# Reading a nanobody interface, mutation by mutation

The starting design is a 125-residue nanobody modelled against the helices and an adjoining loop of a GNAT family N-acetyltransferase from Flavobacteriaceae. Every structure and binding effect here is a computed estimate, plausible perhaps, but never measured.

Target: MKNIKKITALETFPVRHPVLRAEKPIESCNFDGDTLETTVHFGLYDSHNLLGVVSLFESKNDLFTHEKQFQIRGMAVLKQHQKKGLGEKLIVHAEKHCSKQKPSLIWFNARKEAVGFYKKMGYQTKGVPFEIKGVGEHIVMFKDISDE

Starting design: QVQLQESGGGLVQPGGSLRLSCAASGFTVYDYLMSWVRQAPGEGREWVSYILPIRGTTYYADSVKGRFTIARDNVKNTLYLLMDSLKSDDTAVYYCARLTLTKGSPTSRGPEYVWGQGTQVTVSS

Folding the sequences together gives this model.
């Protein structure tokens, strides 16, 4: 039975490490702001097995004027469980969390190859493509989080 | 005072088994991310295994998966590494470590470590 719940920054490492920081020291799994009270981490469990993670940071991007802005970082699903809608479930859960602080905006730096996935989720691009050294081409994507 | 003391290392033949112990004092192993890290001669430290606080979810490096088992005894406040099917490539000093993150920090300085002194494991025919 799959369940998404709040987890600690350290609890993200078993997914962040193999997926995002393979063959790097475990220290590289710790992101700036991971332990701030305004930061929240979510883990998707199947029973006792952590399969995927996502983190939500209060962080403003100069491209936007929203008073409350959240940045998604560290979105990862274990390789053997990818392409089964788990990433989508994690994003939807993060969006529900943000909807409690309206009006707000979610944004992130998307890899070029992931833009299609996020567009299907209702996200839009902003600005121009840019290079992140050692990682590749990215573009800012965002979604206004409003209650109707 | 927070301290970690490893024991159980030694000389063993390929295919053999060892159990490493790490006695903890000054804190409860149940409440922390505990890990084993090894360092072969002339090499950097290599992550071997860790166990998450409370629920005890475990993680293993690919090089040891299926052969090594991390465990903790919360009554004895001791961390273990059970090593089976040992190979010459497993020869290293094995360290026990406790990892924490500084709460409320806006910048990452990486995990804070408490290290044991290490125990030598030598796999030789």
């Amino acid at each position: 039975m799959k369940n998404i719940k709040k987890i600690t920054a350290l609890e993200t490492f078993p997914v962040r490490h193999p997926v995002l920081r393979a063959e790097k020291p475990i220290e590289s799994c710790n992101f700036d702001g991971d332990t701030l009270e305004t930061t929240v981490h979510f883990g998707l469990y199947d029973s006792h097995n952590l399969l995927g993670v996502v983190s939500l940071f209060e962080s403003k991007n100069d491209l936007f004027t929203h008073e409350k802005q959240f940045q998604i970082r560290g979105m990862a699903v274990l390789k053997q469980h990818q392409k089964k809608g788990l990433g989508e479930k994690l994003i939807v859960h993060a969006e529900k969390h943000c909807s409690k602080q309206k009006p707000s905006l979610i944004w992130f730096n998307a890899r070029k190859e992931a833009v299609g996935f996020y567009k299907k989720m209702g996200y839009q691009t902003k600005g121009v493509p840019f290079e992140i050294k050692g990682v590749g081409e990215h573009i800012v994507m965002f979604k206004d989080i409003s209650d109707e | 005072q927070v301290q970690l003391q490893e024991s159980g290392g030694g000389l063993v033949q390929p295919g053999g088994s060892l159990r490493l112990s790490c006695a903890a004092s000054g804190f409860t192993v149940y409440d922390y991310l505990m890990s084993w890290v090894r360092q072969a001669p002339g090499e950097g430290r290599e992550w071997v295994s860790y166990i998450l606080p409370i629920r005890g979810t475990t993680y293993y490096a690919d090089s040891v998966k299926g052969r090594f088992t991390i465990a903790r005894d919360n009554v004895k406040n001791t961390l273990y590494l059970l090593m089976d099917s040992l190979k010459s490539d497993d020869t290293a000093v094995y360290y026990c470590a406790r990892l924490t993150l500084t709460k409320g920090s806006p910048t990452s300085r990486g995990p804070e470590y408490v290290w044991g002194q290490g125990t030598q494991v030598t796999v030789s025919s």

Residues are numbered sequentially along each chain, not by an antibody scheme. The binder's first two binding loops, CDR1 and CDR2, face the helices: Leu33 rests on target Leu10, Tyr50 on target Pro14 and Ile26, and Leu52 on target Glu11 and Pro14. The third loop, CDR3, follows the target from Ile26 to Thr35. Mutations are always in the binder, and target residues are marked as such.

## 1. Positions 33, 52 and 109

Does changing Leu33 to Asp, Leu52 to Phe and Arg109 to Gly sacrifice binding strength?

Prediction: Yes, a great deal. No reliable binding pose emerges. Putting a charge where Leu33 met the nonpolar target Leu10 is a plausible cause, but the three effects cannot be separated.

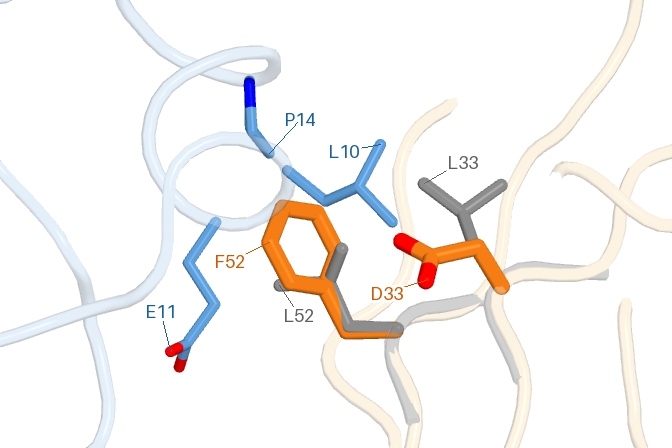
Leu33 to Asp and Leu52 to Phe overlaid near target Leu10, Glu11 and Pro14, with old side chains gray, new ones orange and target residues blue. Dashes in these pictures mark polar contacts in a single prediction; the description keeps to bonds found in a majority of the models.

## 2. Position 105

What is Ser105 to Gly likely to do to binding?

Prediction: Likely enhance it greatly. This CDR3 residue gives up a backbone hydrogen bond to target Thr35 and only grazes target Leu36. Packing shifts elsewhere, with binder Pro53 settling on target Leu10, but the contacts do not clearly explain the gain. This becomes the best design so far.

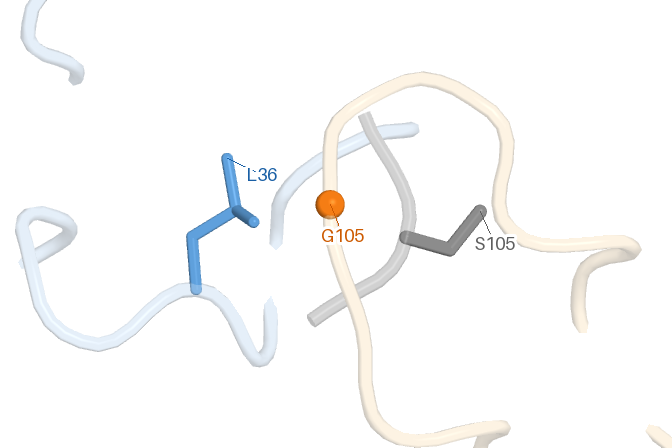
Ser105 to Gly beside target Leu36.

## 3. Positions 55, 102 and 103

Is changing Arg55 to Gln, Thr102 to Ser and Lys103 to Gln a gain, a loss or neutral for binding?

Prediction: A large loss. The binder takes a different pose, with position 55 leaving target Lys5 for target Val92, and Gln103 meeting target Gln82. Although a like-charge pairing with target Lys5 disappears, the combination does not preserve the original fit.

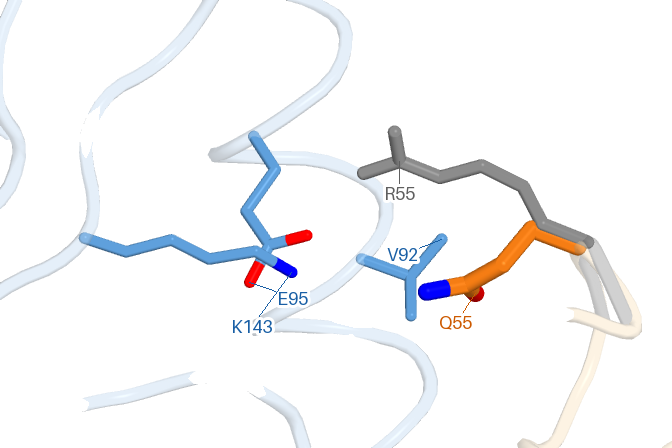
Arg55 to Gln in the new pose, near target Val92, Glu95 and Lys143.

## 4. Positions 52, 104 and 111

Does changing Leu52 to Thr, Gly104 to Asn and Pro111 to Ile raise binding?

Prediction: It does, by a wide margin. Where glycine made only glancing contact, Asn104 lies against target Gly33 and Thr35, hydrogen bonding to the latter through both backbone and side chain. Thr52 touches target Pro14 as well as Glu11, while Ile111 keeps proline's contacts with target Glu27 and Asn30.

Binder Tyr50 also gains hydrogen bonds to target His17 and the backbone of target Phe13. No single mutation can take the credit, and all three join Gly105 in the best design so far.

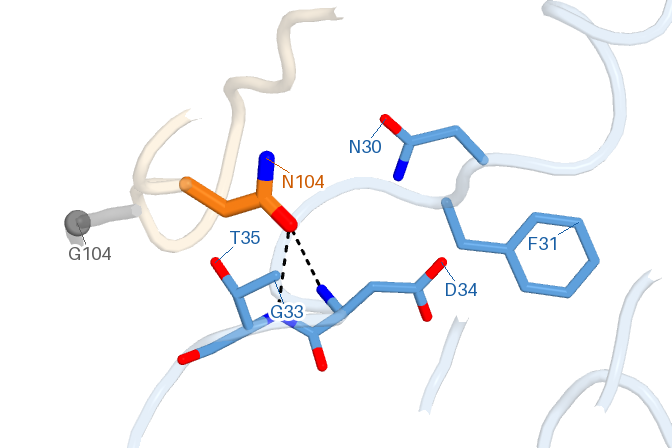
Gly104 to Asn beside target Gly33, Asp34 and Thr35.

## 5. Position 33

Does Leu33 to Thr sacrifice binding strength?

Prediction: Yes, severely. Leucine spans target Leu10 and Ile26, whereas threonine scarcely reaches the former. The shorter, more polar side chain probably leaves this hydrophobic patch poorly covered, and Leu33 stays.

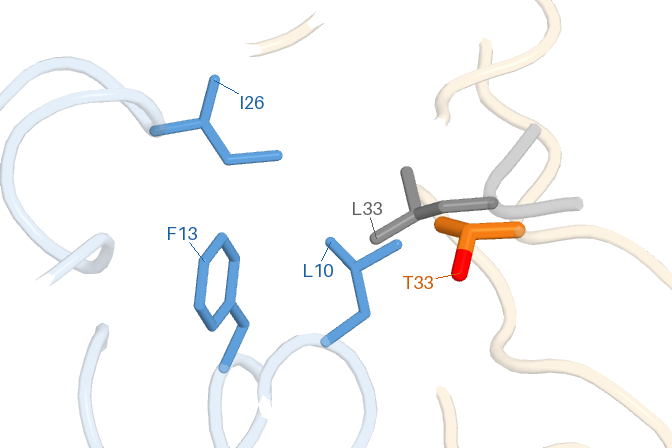
Leu33 to Thr near target Leu10, Phe13 and Ile26.

## 6. Position 105

What is Gly105 to Ser likely to do to binding?

Prediction: Likely nothing much. Both residues make the same backbone hydrogen bond with target Gly33, which needs no side chain. Glycine is retained, though its earlier advantage apparently depended on the surrounding sequence.

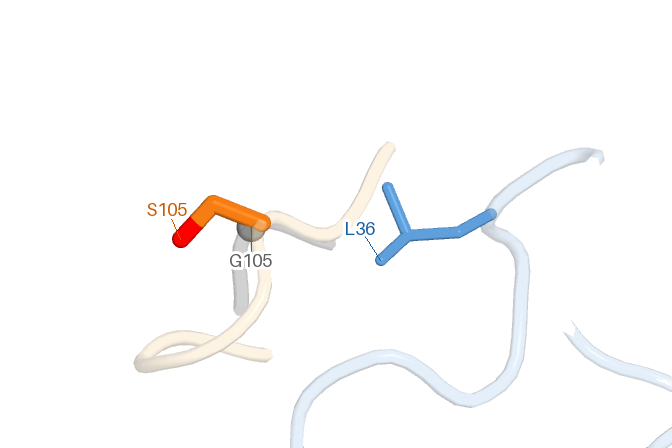
Gly105 to Ser beside target Leu36.

## 7. Position 102

Is Thr102 to Leu a gain, a loss or neutral for binding?

Prediction: Neutral. A faint contact with target Thr35 becomes a backbone hydrogen bond, while binder Asn104 loses its side-chain bond to the same residue. The two may cancel, and Thr102 stays.

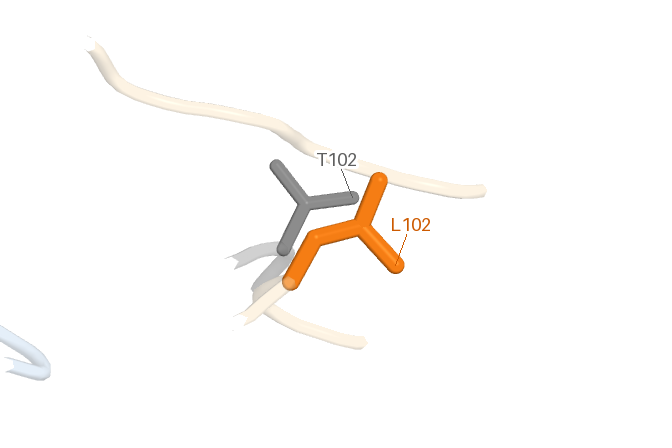
Thr102 to Leu, with no target residue close enough to draw.

## 8. Positions 33, 59 and 113

Does changing Leu33 to Phe, Tyr59 to Phe and Tyr113 to Pro raise binding?

Prediction: It doesn't; it lowers it sharply. Position 33 trades target Ile26 for Pro14, and position 59 moves from target His17 and Pro18 to Pro14 and Leu50. Proline has no hydroxyl to replace Tyr113's hydrogen bond to target Glu27. Any of these could contribute.

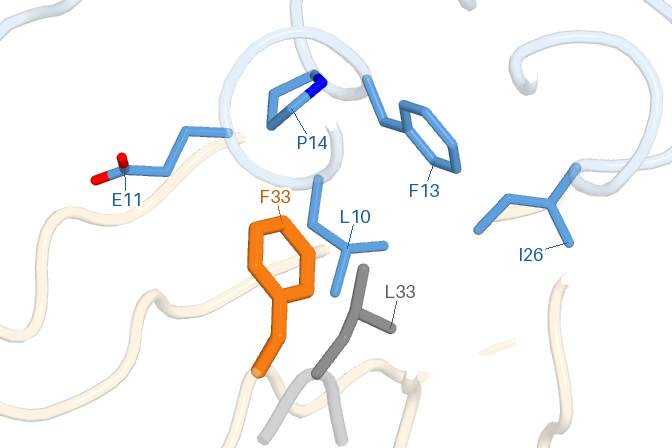
Leu33 to Phe among target Leu10, Pro14 and Ile26.

## 9. Position 52

Does Thr52 to Asn sacrifice binding strength?

Prediction: Yes, heavily. Asparagine still touches target Pro14 and adds hydrogen bonds to the backbone of target Leu10 and Glu11. However, it no longer packs against that glutamate, and binder Pro53 comes off target Leu10. The new bonds may not repay the lost packing and the cost of stripping water from an amide.

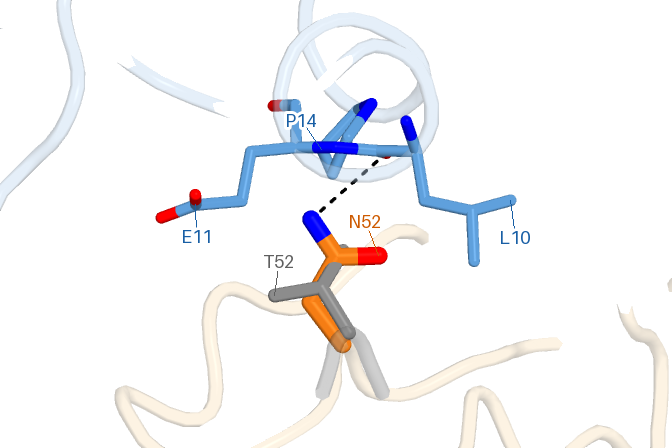
Thr52 to Asn near target Leu10, Glu11 and Pro14.

## 10. Positions 50, 55 and 102

What are Tyr50 to Met, Arg55 to Tyr and Thr102 to Gln likely to do to binding?

Prediction: Likely diminish it greatly. Met50 still meets target Pro14 and Ile26 but lacks tyrosine's packing and hydrogen bonds with target Phe13 and His17. Position 55 swaps a salt bridge with target Glu11 for new packing and a hydrogen bond to target Lys5. Gln102 gains a backbone bond to target Thr35, yet the combined losses seem to dominate.

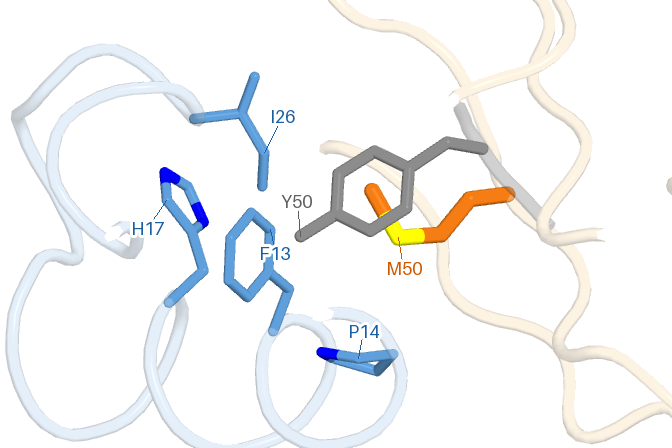
Tyr50 to Met among target Phe13, Pro14, His17 and Ile26.

## 11. Positions 104, 106 and 107

Is changing Asn104 to Gln, Pro106 to Thr and Thr107 to Arg a gain, a loss or neutral for binding?

Prediction: Neutral. Gln104 loses asparagine's hydrogen bonds to target Thr35, while positions 106 and 107 have little target contact before or after. This suggests those bonds are dispensable, unless the other mutations compensate. The best design so far is unchanged.

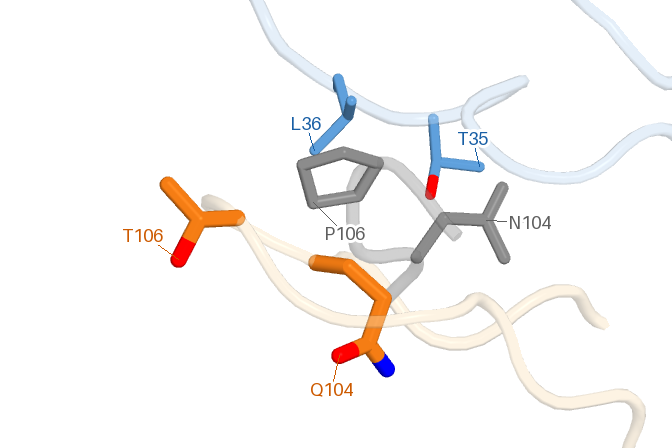
Asn104 to Gln and Pro106 to Thr near target Thr35 and Leu36.

## 12. Position 52

Does Thr52 to His raise binding?

Prediction: It doesn't; binding falls steeply. Histidine keeps contact with target Pro14 but loses target Glu11, and binder Trp47, Thr57 and Tyr59 each lose a packing partner. The bulkier ring may unsettle its neighbours.

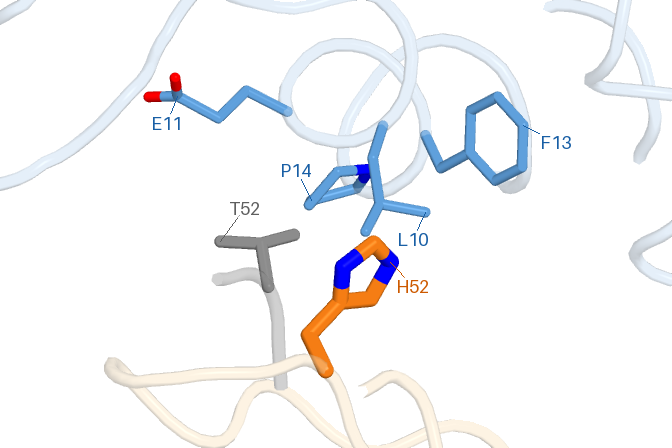
Thr52 to His near target Leu10, Glu11, Phe13 and Pro14.

## 13. Positions 33, 50 and 107

Does changing Leu33 to Tyr, Tyr50 to Phe and Thr107 to Ala sacrifice binding strength?

Prediction: Yes, a lot. The pose shifts, and position 33 leaves target Ile26 and hydrogen bonds to target Thr8. Lacking a hydroxyl, Phe50 loses the bonds to target Phe13 and His17. Position 107 remains peripheral, so the other two are likelier causes, though neither is isolated.

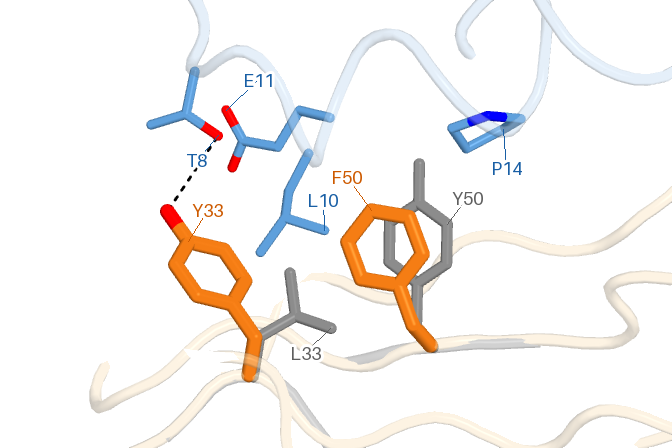
Leu33 to Tyr and Tyr50 to Phe near target Thr8, Leu10, Glu11 and Pro14.

## 14. Position 57

What is Thr57 to Tyr likely to do to binding?

Prediction: Likely diminish it. This CDR2 position keeps its contacts with target Pro14 and Leu50 and adds target Tyr45. The contacts do not account for the decline, a reminder that touching more surface need not help.

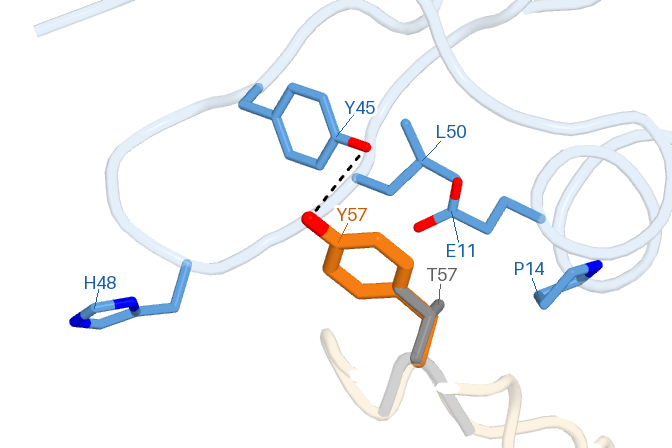
Thr57 to Tyr near target Pro14, Tyr45 and Leu50.

## 15. Positions 57, 59 and 111

Is changing Thr57 to His, Tyr59 to Arg and Ile111 to Met a gain, a loss or neutral for binding?

Prediction: A loss. His57 keeps threonine's partners, but Arg59 exchanges target His17 for Pro14, and Met111 exchanges target Asn30 for Phe13. Binder Tyr50 and Thr52 both shed some packing, so together the mutations may loosen CDR2's fit.

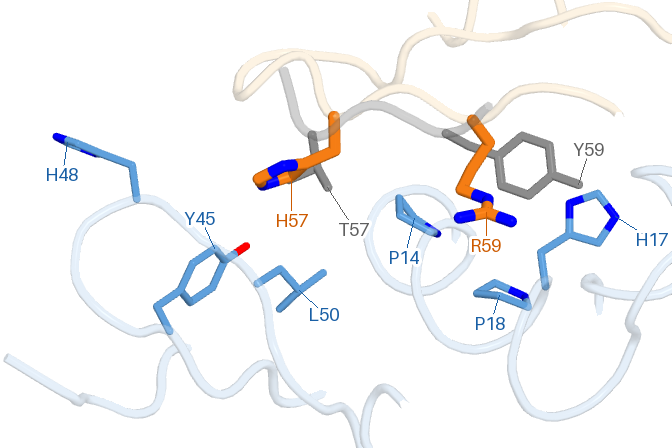
Thr57 to His and Tyr59 to Arg near target Pro14, His17, Pro18 and Leu50.

## 16. Position 113

Does Tyr113 to Asp raise binding?

Prediction: It doesn't; it lowers it drastically. Tyrosine both lies against target Glu27 and hydrogen bonds to it. Aspartate gives up both interactions and brings two negative charges together, which probably adds repulsion.

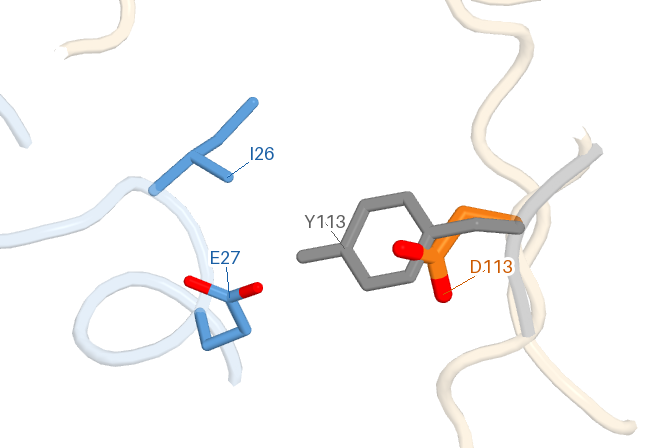
Tyr113 to Asp beside target Ile26 and Glu27.

## 17. Position 102

Does Thr102 to Ile sacrifice binding strength?

Prediction: No, strength is about the same. Either residue merely brushes target Thr35. As with leucine, this suggests the side chain does little here, and Thr102 stays.

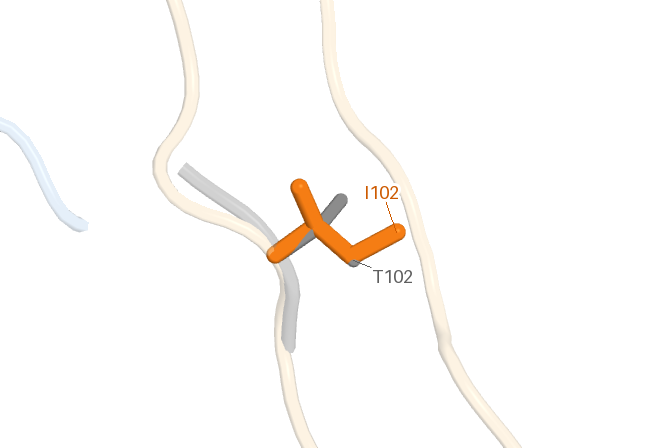
Thr102 to Ile, with no target residue close enough to draw.

## What this target wants from a binder

Design 4 is the best overall and is predicted to bind far better than the start. It carries Leu52 to Thr, Gly104 to Asn, Ser105 to Gly and Pro111 to Ile, and its interface is modelled with confidence.

Final design: QVQLQESGGGLVQPGGSLRLSCAASGFTVYDYLMSWVRQAPGEGREWVSYITPIRGTTYYADSVKGRFTIARDNVKNTLYLLMDSLKSDDTAVYYCARLTLTKNGPTSRGIEYVWGQGTQVTVSS

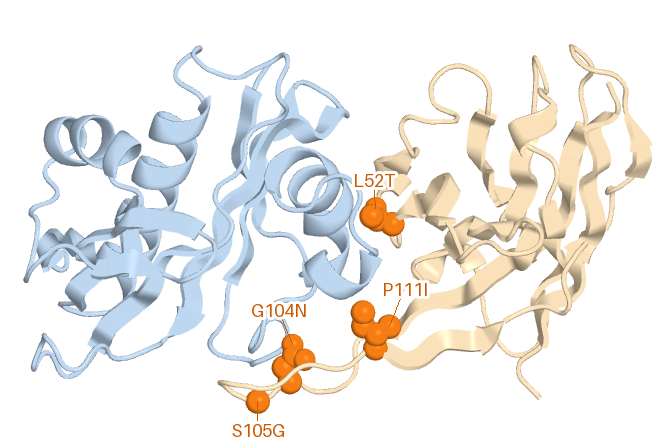
The final complex, with the target pale blue, the binder pale orange and mutated side chains as orange spheres.

The predictions favor a close fit against the target's helices. That means an aliphatic Leu33 spanning target Leu10 and Ile26, and a compact Thr52 against target Glu11 and Pro14. Tyr50 supplies a ring and hydroxyl for target Phe13 and His17, and Tyr59 covers target His17 and Pro18, although both were only changed alongside other positions.

In CDR3, the predictions favor Tyr113 as an uncharged hydrogen bond donor for target Glu27. Leu101 and Ile111 add packing, and Arg109 forms a salt bridge with target Asp32, but their individual worth is untested. Positions 102 and 104 to 107 appear more forgiving in the final design.

The modelled outcomes argue against short polar residues at 33 and, less certainly, aromatic ones. They also disfavor Asn or His at 52, a large ring at 57, and a negative charge facing target Glu27.